# Swapping nanobody residues against a bacterial isomerase

Target, 5-carboxymethyl-2-hydroxymuconate isomerase from Streptomycetaceae: MPHLTVEYSANTAGSFDPRSLAEDLHQAVVTIAGGRAGGCKTRFVRQDEVYIADGSPHYAMVHLEIALLSGRTAETKRALSAAAIDLLRRHVAPMPRFEVQCSVDIRDLDGDAYARHDEPRTEQ

Starting nanobody: EVQLVESGGGLVQPGGSLTLSCAASGFTLSGTFNAWYRQAPGKKRELVAGIGASGGPFYMDSVKGRFTISRDNAKNSVYLQMNSLRAEDTAVYYCARRERLGDYENDGMDSWGQGTLVTVSS

Numbering runs sequentially along each chain, without an antibody scheme. All structures and binding effects here are predicted by computation; none is measured.

The site is largely helical. On the target, Ala28, Thr31, Ile32 and Ala83 offer a mostly nonpolar patch, accompanied by polar Gln27 and charged Asp24, Asp86 and Arg90. The nanobody meets it with its CDR loops and part of its framework. Each variant is built on, and compared with, the best design so far, called the baseline.

## 1. p.Glu105Asp/p.Asn106Gly

In the binder's CDR3, Glu105 has no steady target contact and Asn106 grazes target Ala37. The pair is predicted to be tolerated, without displacing the baseline. Contacts stay the same, suggesting that neither original side chain contributes much.

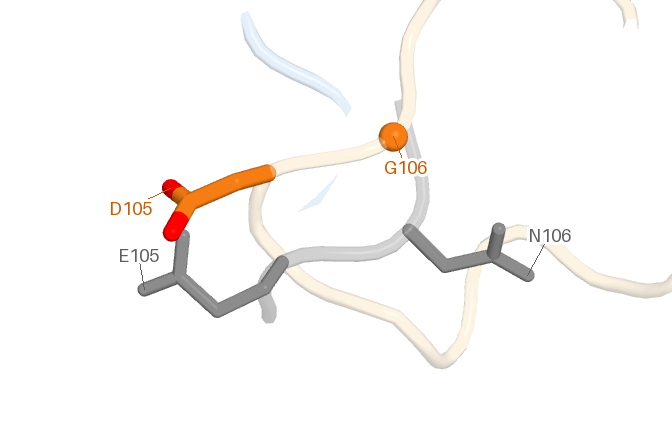
The p.Glu105Asp/p.Asn106Gly swaps, old side chains gray and new orange; target residues, blue in close-ups, are too distant to appear here. In every panel, a dashed line is a polar contact in that particular model; the text goes by what most predictions agree on, which may be fewer bonds.

## 2. p.Arg100Phe

Arg100 in CDR3 brushes target Gln27. With an aromatic ring replacing the charge, computed binding goes up, and this becomes the baseline. Phe100 finds no steady partner, and binder Met60 loses its packing against target Ala79, so the contacts do not explain the gain.

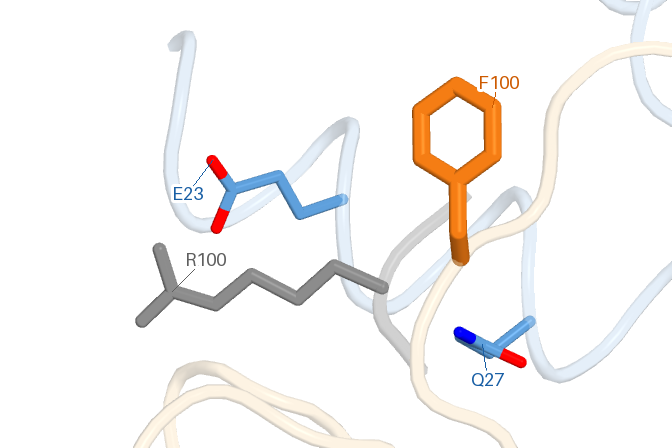
The p.Arg100Phe swap with target Glu23 and Gln27.

## 3. p.Asn106Gly

Binder Asn106 now skims target Gly34 and Gly35. Removing its side chain leaves the ranking about level, and the baseline stays. Gly106 just reaches target Val30; the amide appears dispensable.

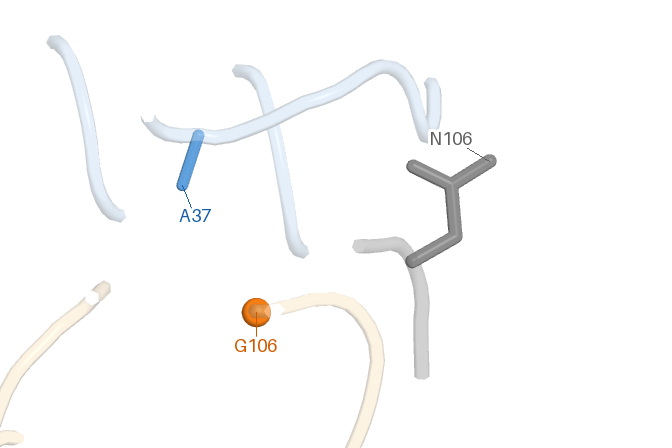
The p.Asn106Gly swap near target Ala37, with the old binder overlaid on the new pose.

## 4. p.Phe100Arg/p.Gly102Arg/p.Asn106Gly

In CDR3, Phe100 lacks a steady contact, Gly102 grazes target Ala37 and Gly38, and Asn106 skims target Gly34 and Gly35. The variant ranks worse and is dropped. Arg102 keeps the faint contacts, Arg100 and Gly106 hold none, and binder Met60 regains target Ala79. Undoing the earlier Phe100 gain may contribute, but that swap is not isolated here.

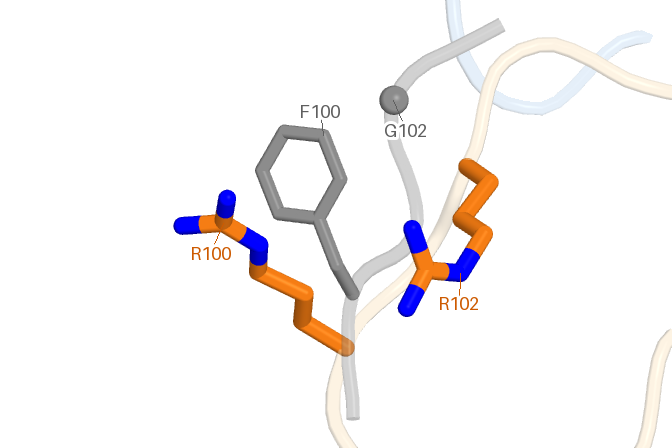
The p.Phe100Arg/p.Gly102Arg swaps, with no target residue near enough to draw.

## 5. p.Ala53Ser

Ala53 in CDR2 makes a backbone hydrogen bond with target Asp24. Serine is predicted to be tolerated, and the baseline holds. The bond persists, so there seems to be room for a hydroxyl.

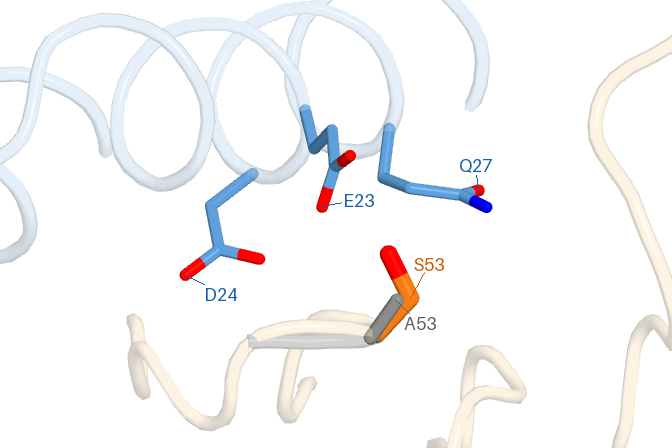
The p.Ala53Ser swap with target Glu23, Asp24 and Gln27.

## 6. p.Asn106Tyr

A large aromatic replaces binder Asn106, which lightly touches target Gly34 and Gly35. Computed binding hardly moves, and the swap is not kept. Tyr106 packs against target Val30, but an added contact need not bring a net benefit.

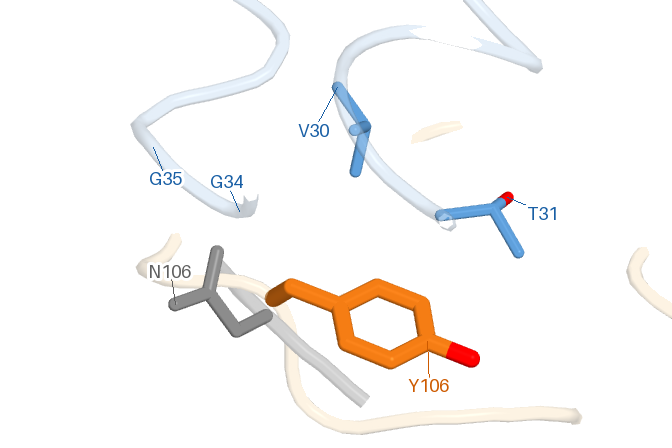
The p.Asn106Tyr swap with target Val30, Thr31, Gly34 and Gly35.

## 7. p.Tyr104Glu

CDR3's Tyr104 hydrogen-bonds to target Arg36 and Asp118 in the starting model, but only brushes target Gly35, Arg36 and Ala37 in the baseline. The variant ranks about the same and is set aside. Glu104 grazes Arg36 and Ala37 without forming a salt bridge, consistent with a peripheral position.

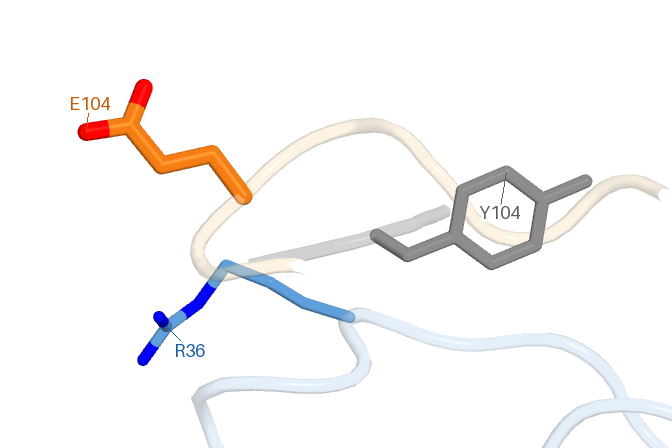
The p.Tyr104Glu swap near target Arg36, with the old binder overlaid on the new pose.

## 8. p.Phe33Ser/p.Pro57Ser

Phe33 in CDR1 rests on target Gln27 and Thr31, and Pro57 in CDR2 on target Arg90. The pair is predicted to be severely damaging and is discarded. No reliable binding arrangement emerges. Losing the ring's packing surface is a plausible cause, though losing proline's rigidity could also matter.

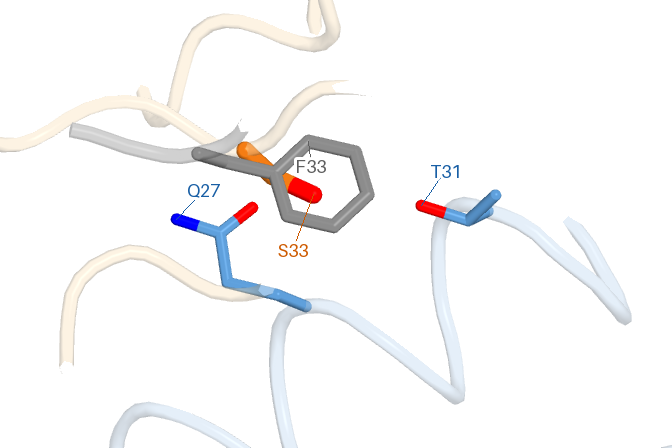
The p.Phe33Ser swap with target Gln27 and Thr31.

## 9. p.Gly102Phe/p.Glu105Tyr/p.Asn106Pro

These CDR3 residues make only glancing contacts along the target stretch from Gly34 to Gly38. The modelled interaction gets weaker, so the baseline stays. Phe102 brushes target Ala37, while Tyr105 and Pro106 have no steady partners. Removing glycine and adding proline may restrict the loop unfavorably.

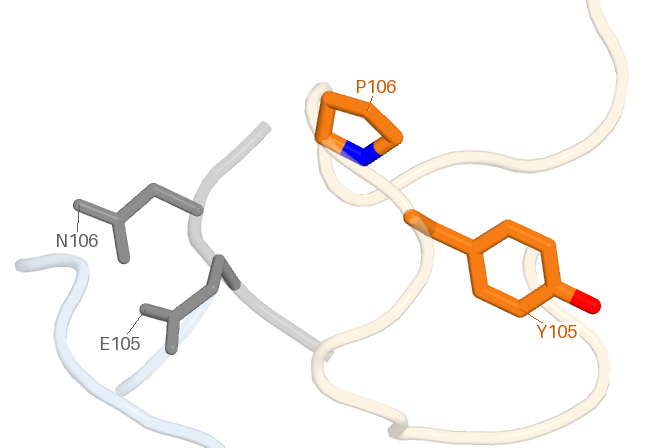
The p.Glu105Tyr/p.Asn106Pro swaps, with the old binder overlaid on the new pose and no target residue in range.

## 10. p.Gly56Leu/p.Phe58Gly

In CDR2, Gly56 forms a backbone hydrogen bond with target Asp24, and Phe58 covers target Ala28, Ile32 and Ala83. The modelled interface deteriorates sharply, and both swaps are dropped. The binder can no longer be placed with confidence. Glycine may leave the nonpolar patch uncovered, leucine may crowd the loop, or both.

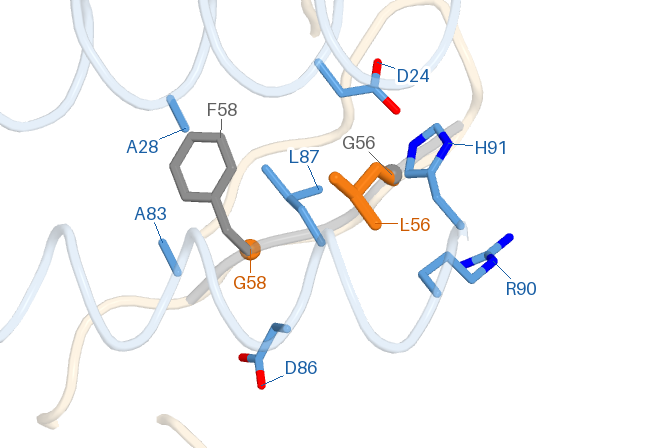
The p.Gly56Leu/p.Phe58Gly variant overlaid on the earlier pose, with target residues including Asp24, Ala28 and Ala83.

## 11. p.Phe58Leu

Binder Phe58 now changes alone, staying hydrophobic at the position facing target Ala28, Ile32 and Ala83. The variant ranks far worse and is rejected. Its pose is uncertain. Hydrophobicity alone seems insufficient: this patch probably needs the reach and flat face of the ring.

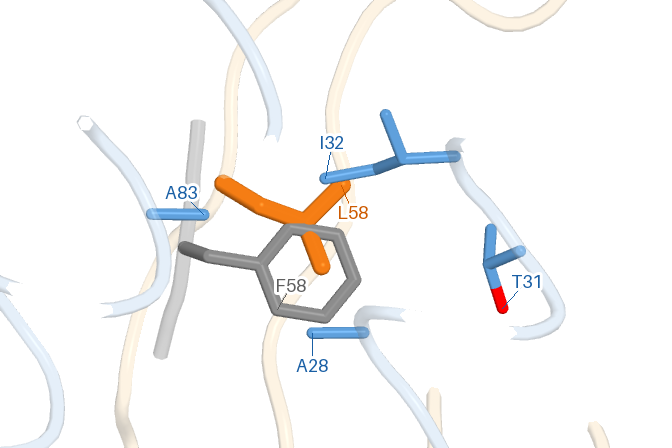
The p.Phe58Leu swap with target Ala28, Thr31, Ile32 and Ala83.

## 12. p.Arg98Tyr/p.Tyr104Phe/p.Asn106Ser

In CDR3, Arg98 hydrogen-bonds to target Gln27 and Thr31, while Tyr104 and Asn106 only skim the target. Computed binding goes down steeply, and the baseline stands. No dependable pose remains. Because positions 104 and 106 tolerate other swaps, losing arginine's long, hydrogen-donating side chain is the leading suspect, though untested alone.

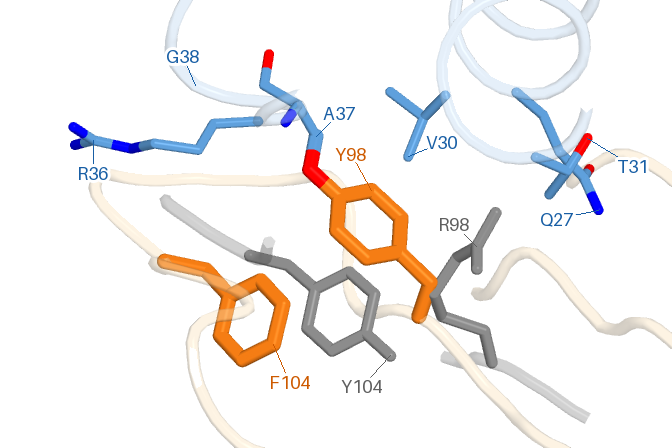
The p.Arg98Tyr/p.Tyr104Phe swaps with target residues including Gln27, Thr31 and Arg36.

## 13. p.Ala53Ser/p.Pro57Glu/p.Asn106Gly

Binder Ala53 has its backbone bond with target Asp24, Pro57 leans on target Arg90, and Asn106 grazes target Gly34 and Gly35. The modelled interface improves, and all three swaps enter the baseline. Ser53 keeps the bond, Gly106 has no steady contact, and Glu57 forms a salt bridge with Arg90. Since the other two swaps are neutral individually, this charge pairing is the likeliest explanation, although a combined effect remains possible.

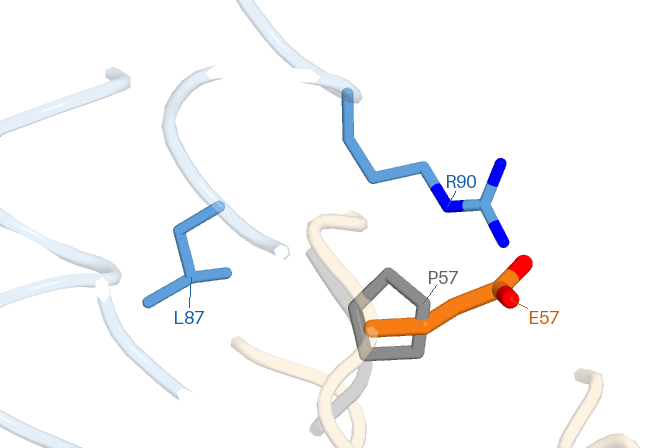
The p.Pro57Glu swap with target Leu87 and Arg90.

## 14. p.Ser54Asn/p.Gly56Thr/p.Asp107Asn

CDR2's Ser54 sits against target Ser20 and hydrogen-bonds to target Glu23; both it and binder Gly56 make backbone bonds with target Asp24. CDR3's Asp107 rests on target Val30. The combination is predicted to be highly damaging and is not kept. The model settles on no trustworthy pose. Larger residues may disrupt CDR2's close approach, but the lost charge at 107 could contribute.

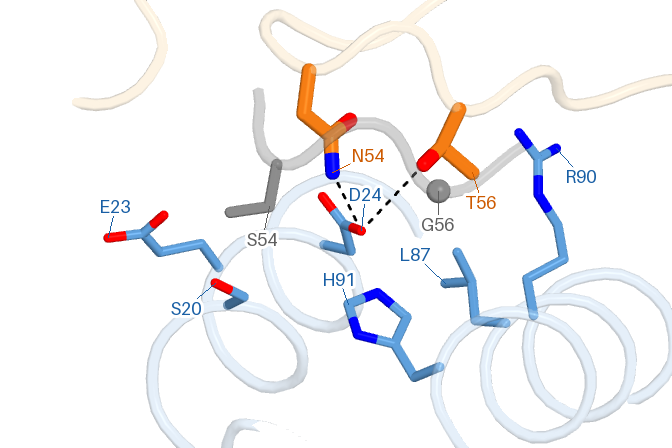
The p.Ser54Asn/p.Gly56Thr swaps with target residues including Ser20, Glu23 and Asp24.

## 15. p.Ser54Tyr/p.Gly106Glu

Binder Ser54 engages target Ser20, Glu23 and Asp24, whereas binder Gly106 has no steady partner. The modelled interaction gets weaker, leaving the baseline in place. Tyr54 packs against Ser20 and Glu23 and keeps the backbone bond with Asp24, but loses the hydrogen bond to Glu23. Packing may be a poor substitute for that bond, though Glu106, also without steady contact, cannot be excluded.

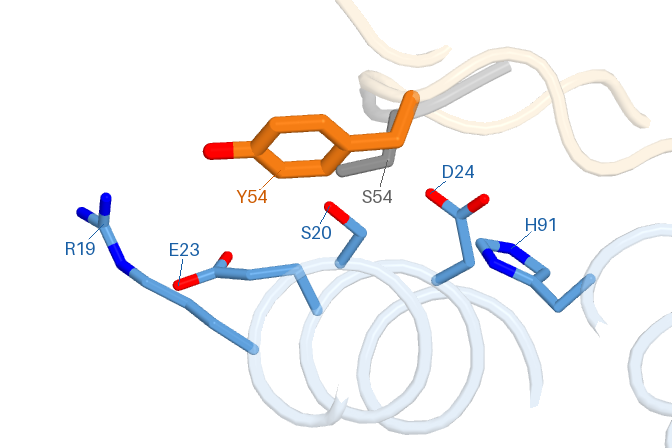
The p.Ser54Tyr swap with target residues including Ser20, Glu23 and Asp24.

## 16. p.Ser53Arg

Binder Ser53 makes a backbone bond with target Asp24, and this swap brings a positive charge toward that acid. The variant ranks far worse and is discarded. Arg53 merely brushes target Glu23 and Asp24, and the bond is gone. Arginine is probably too bulky for a spot that accepts alanine and serine, despite its complementary charge.

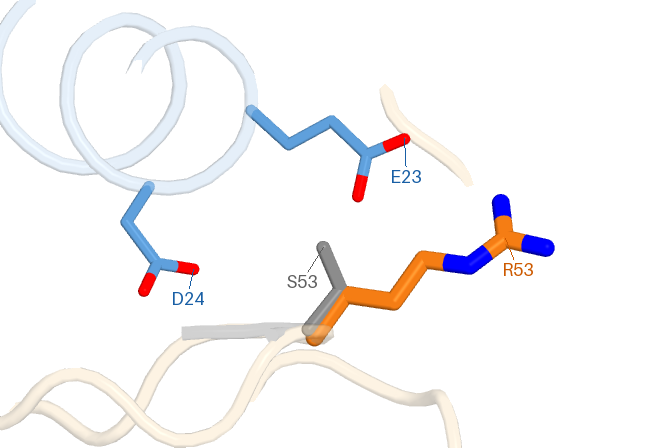
The p.Ser53Arg swap with target Glu23 and Asp24.

## 17. p.Phe100Arg/p.Leu101Tyr

In CDR3, Phe100 has no steady contact, while Leu101 lies against target His26, Gln27, Val30 and Ala37. The pair is predicted to be advantageous and joins the baseline. Arg100 grazes target Glu23 and Gln27, and Tyr101 only Glu23. Meanwhile, binder Ser53 gains backbone and side-chain hydrogen bonds with Gln27, and binder Arg98 loses its bond to that side chain. The benefit may come from this rearrangement, and neither swap can be credited alone.

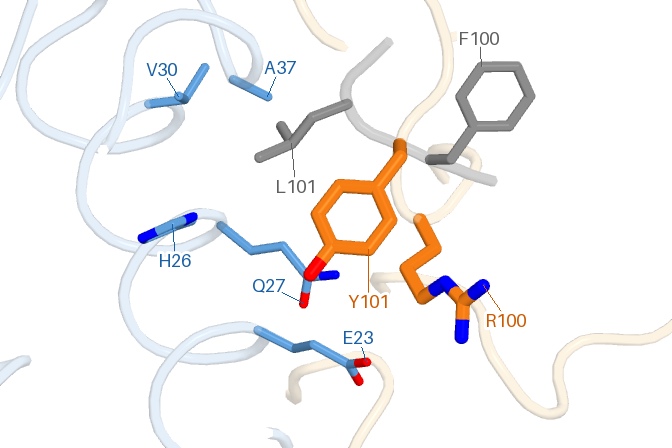
The p.Phe100Arg/p.Leu101Tyr swaps with target Glu23, His26, Gln27, Val30 and Ala37.

## The resulting design

Variant 17 is the best overall: EVQLVESGGGLVQPGGSLTLSCAASGFTLSGTFNAWYRQAPGKKRELVAGIGSSGGEFYMDSVKGRFTISRDNAKNSVYLQMNSLRAEDTAVYYCARRERYGDYEGDGMDSWGQGTLVTVSS

It carries p.Ala53Ser/p.Pro57Glu/p.Leu101Tyr/p.Asn106Gly, with position 100 back to arginine. It ranks far better than the start, and its interface is predicted with confidence.

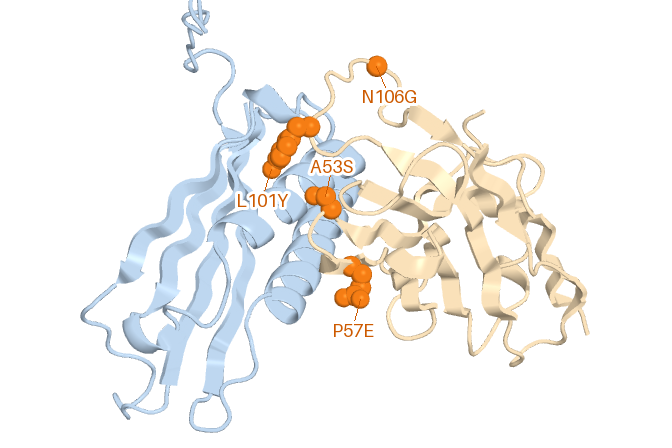
The final complex, target pale blue and binder pale orange, with side chains that differ from the start as orange spheres.

## What this target wants

The predictions favor an aromatic ring at binder position 58, where phenylalanine covers target Ala28, Ile32, Ala83, Asp86 and Leu87. They also favor keeping binder Phe33 and Arg98 against target Gln27 and Thr31, though that evidence comes from combined swaps.

In CDR2, small residues appear best: Ser53, Ser54 and Gly56 make backbone bonds with target Asp24, and the serines also bond to target Gln27 and Glu23. Complementary charges pair binder Glu57 with target Arg90, and binder Lys64 with target Asp86. Lys64 is untested, as are the binder's contacting Leu47, Tyr59 and Met60.

Binder positions 104 and 106 accept varied side chains, while 100 and 101 are best judged together. The predictions argue against shrinking Phe58, even to leucine, and against bulk at 53. Less directly, they disfavor enlarging positions 54, 56 or 102.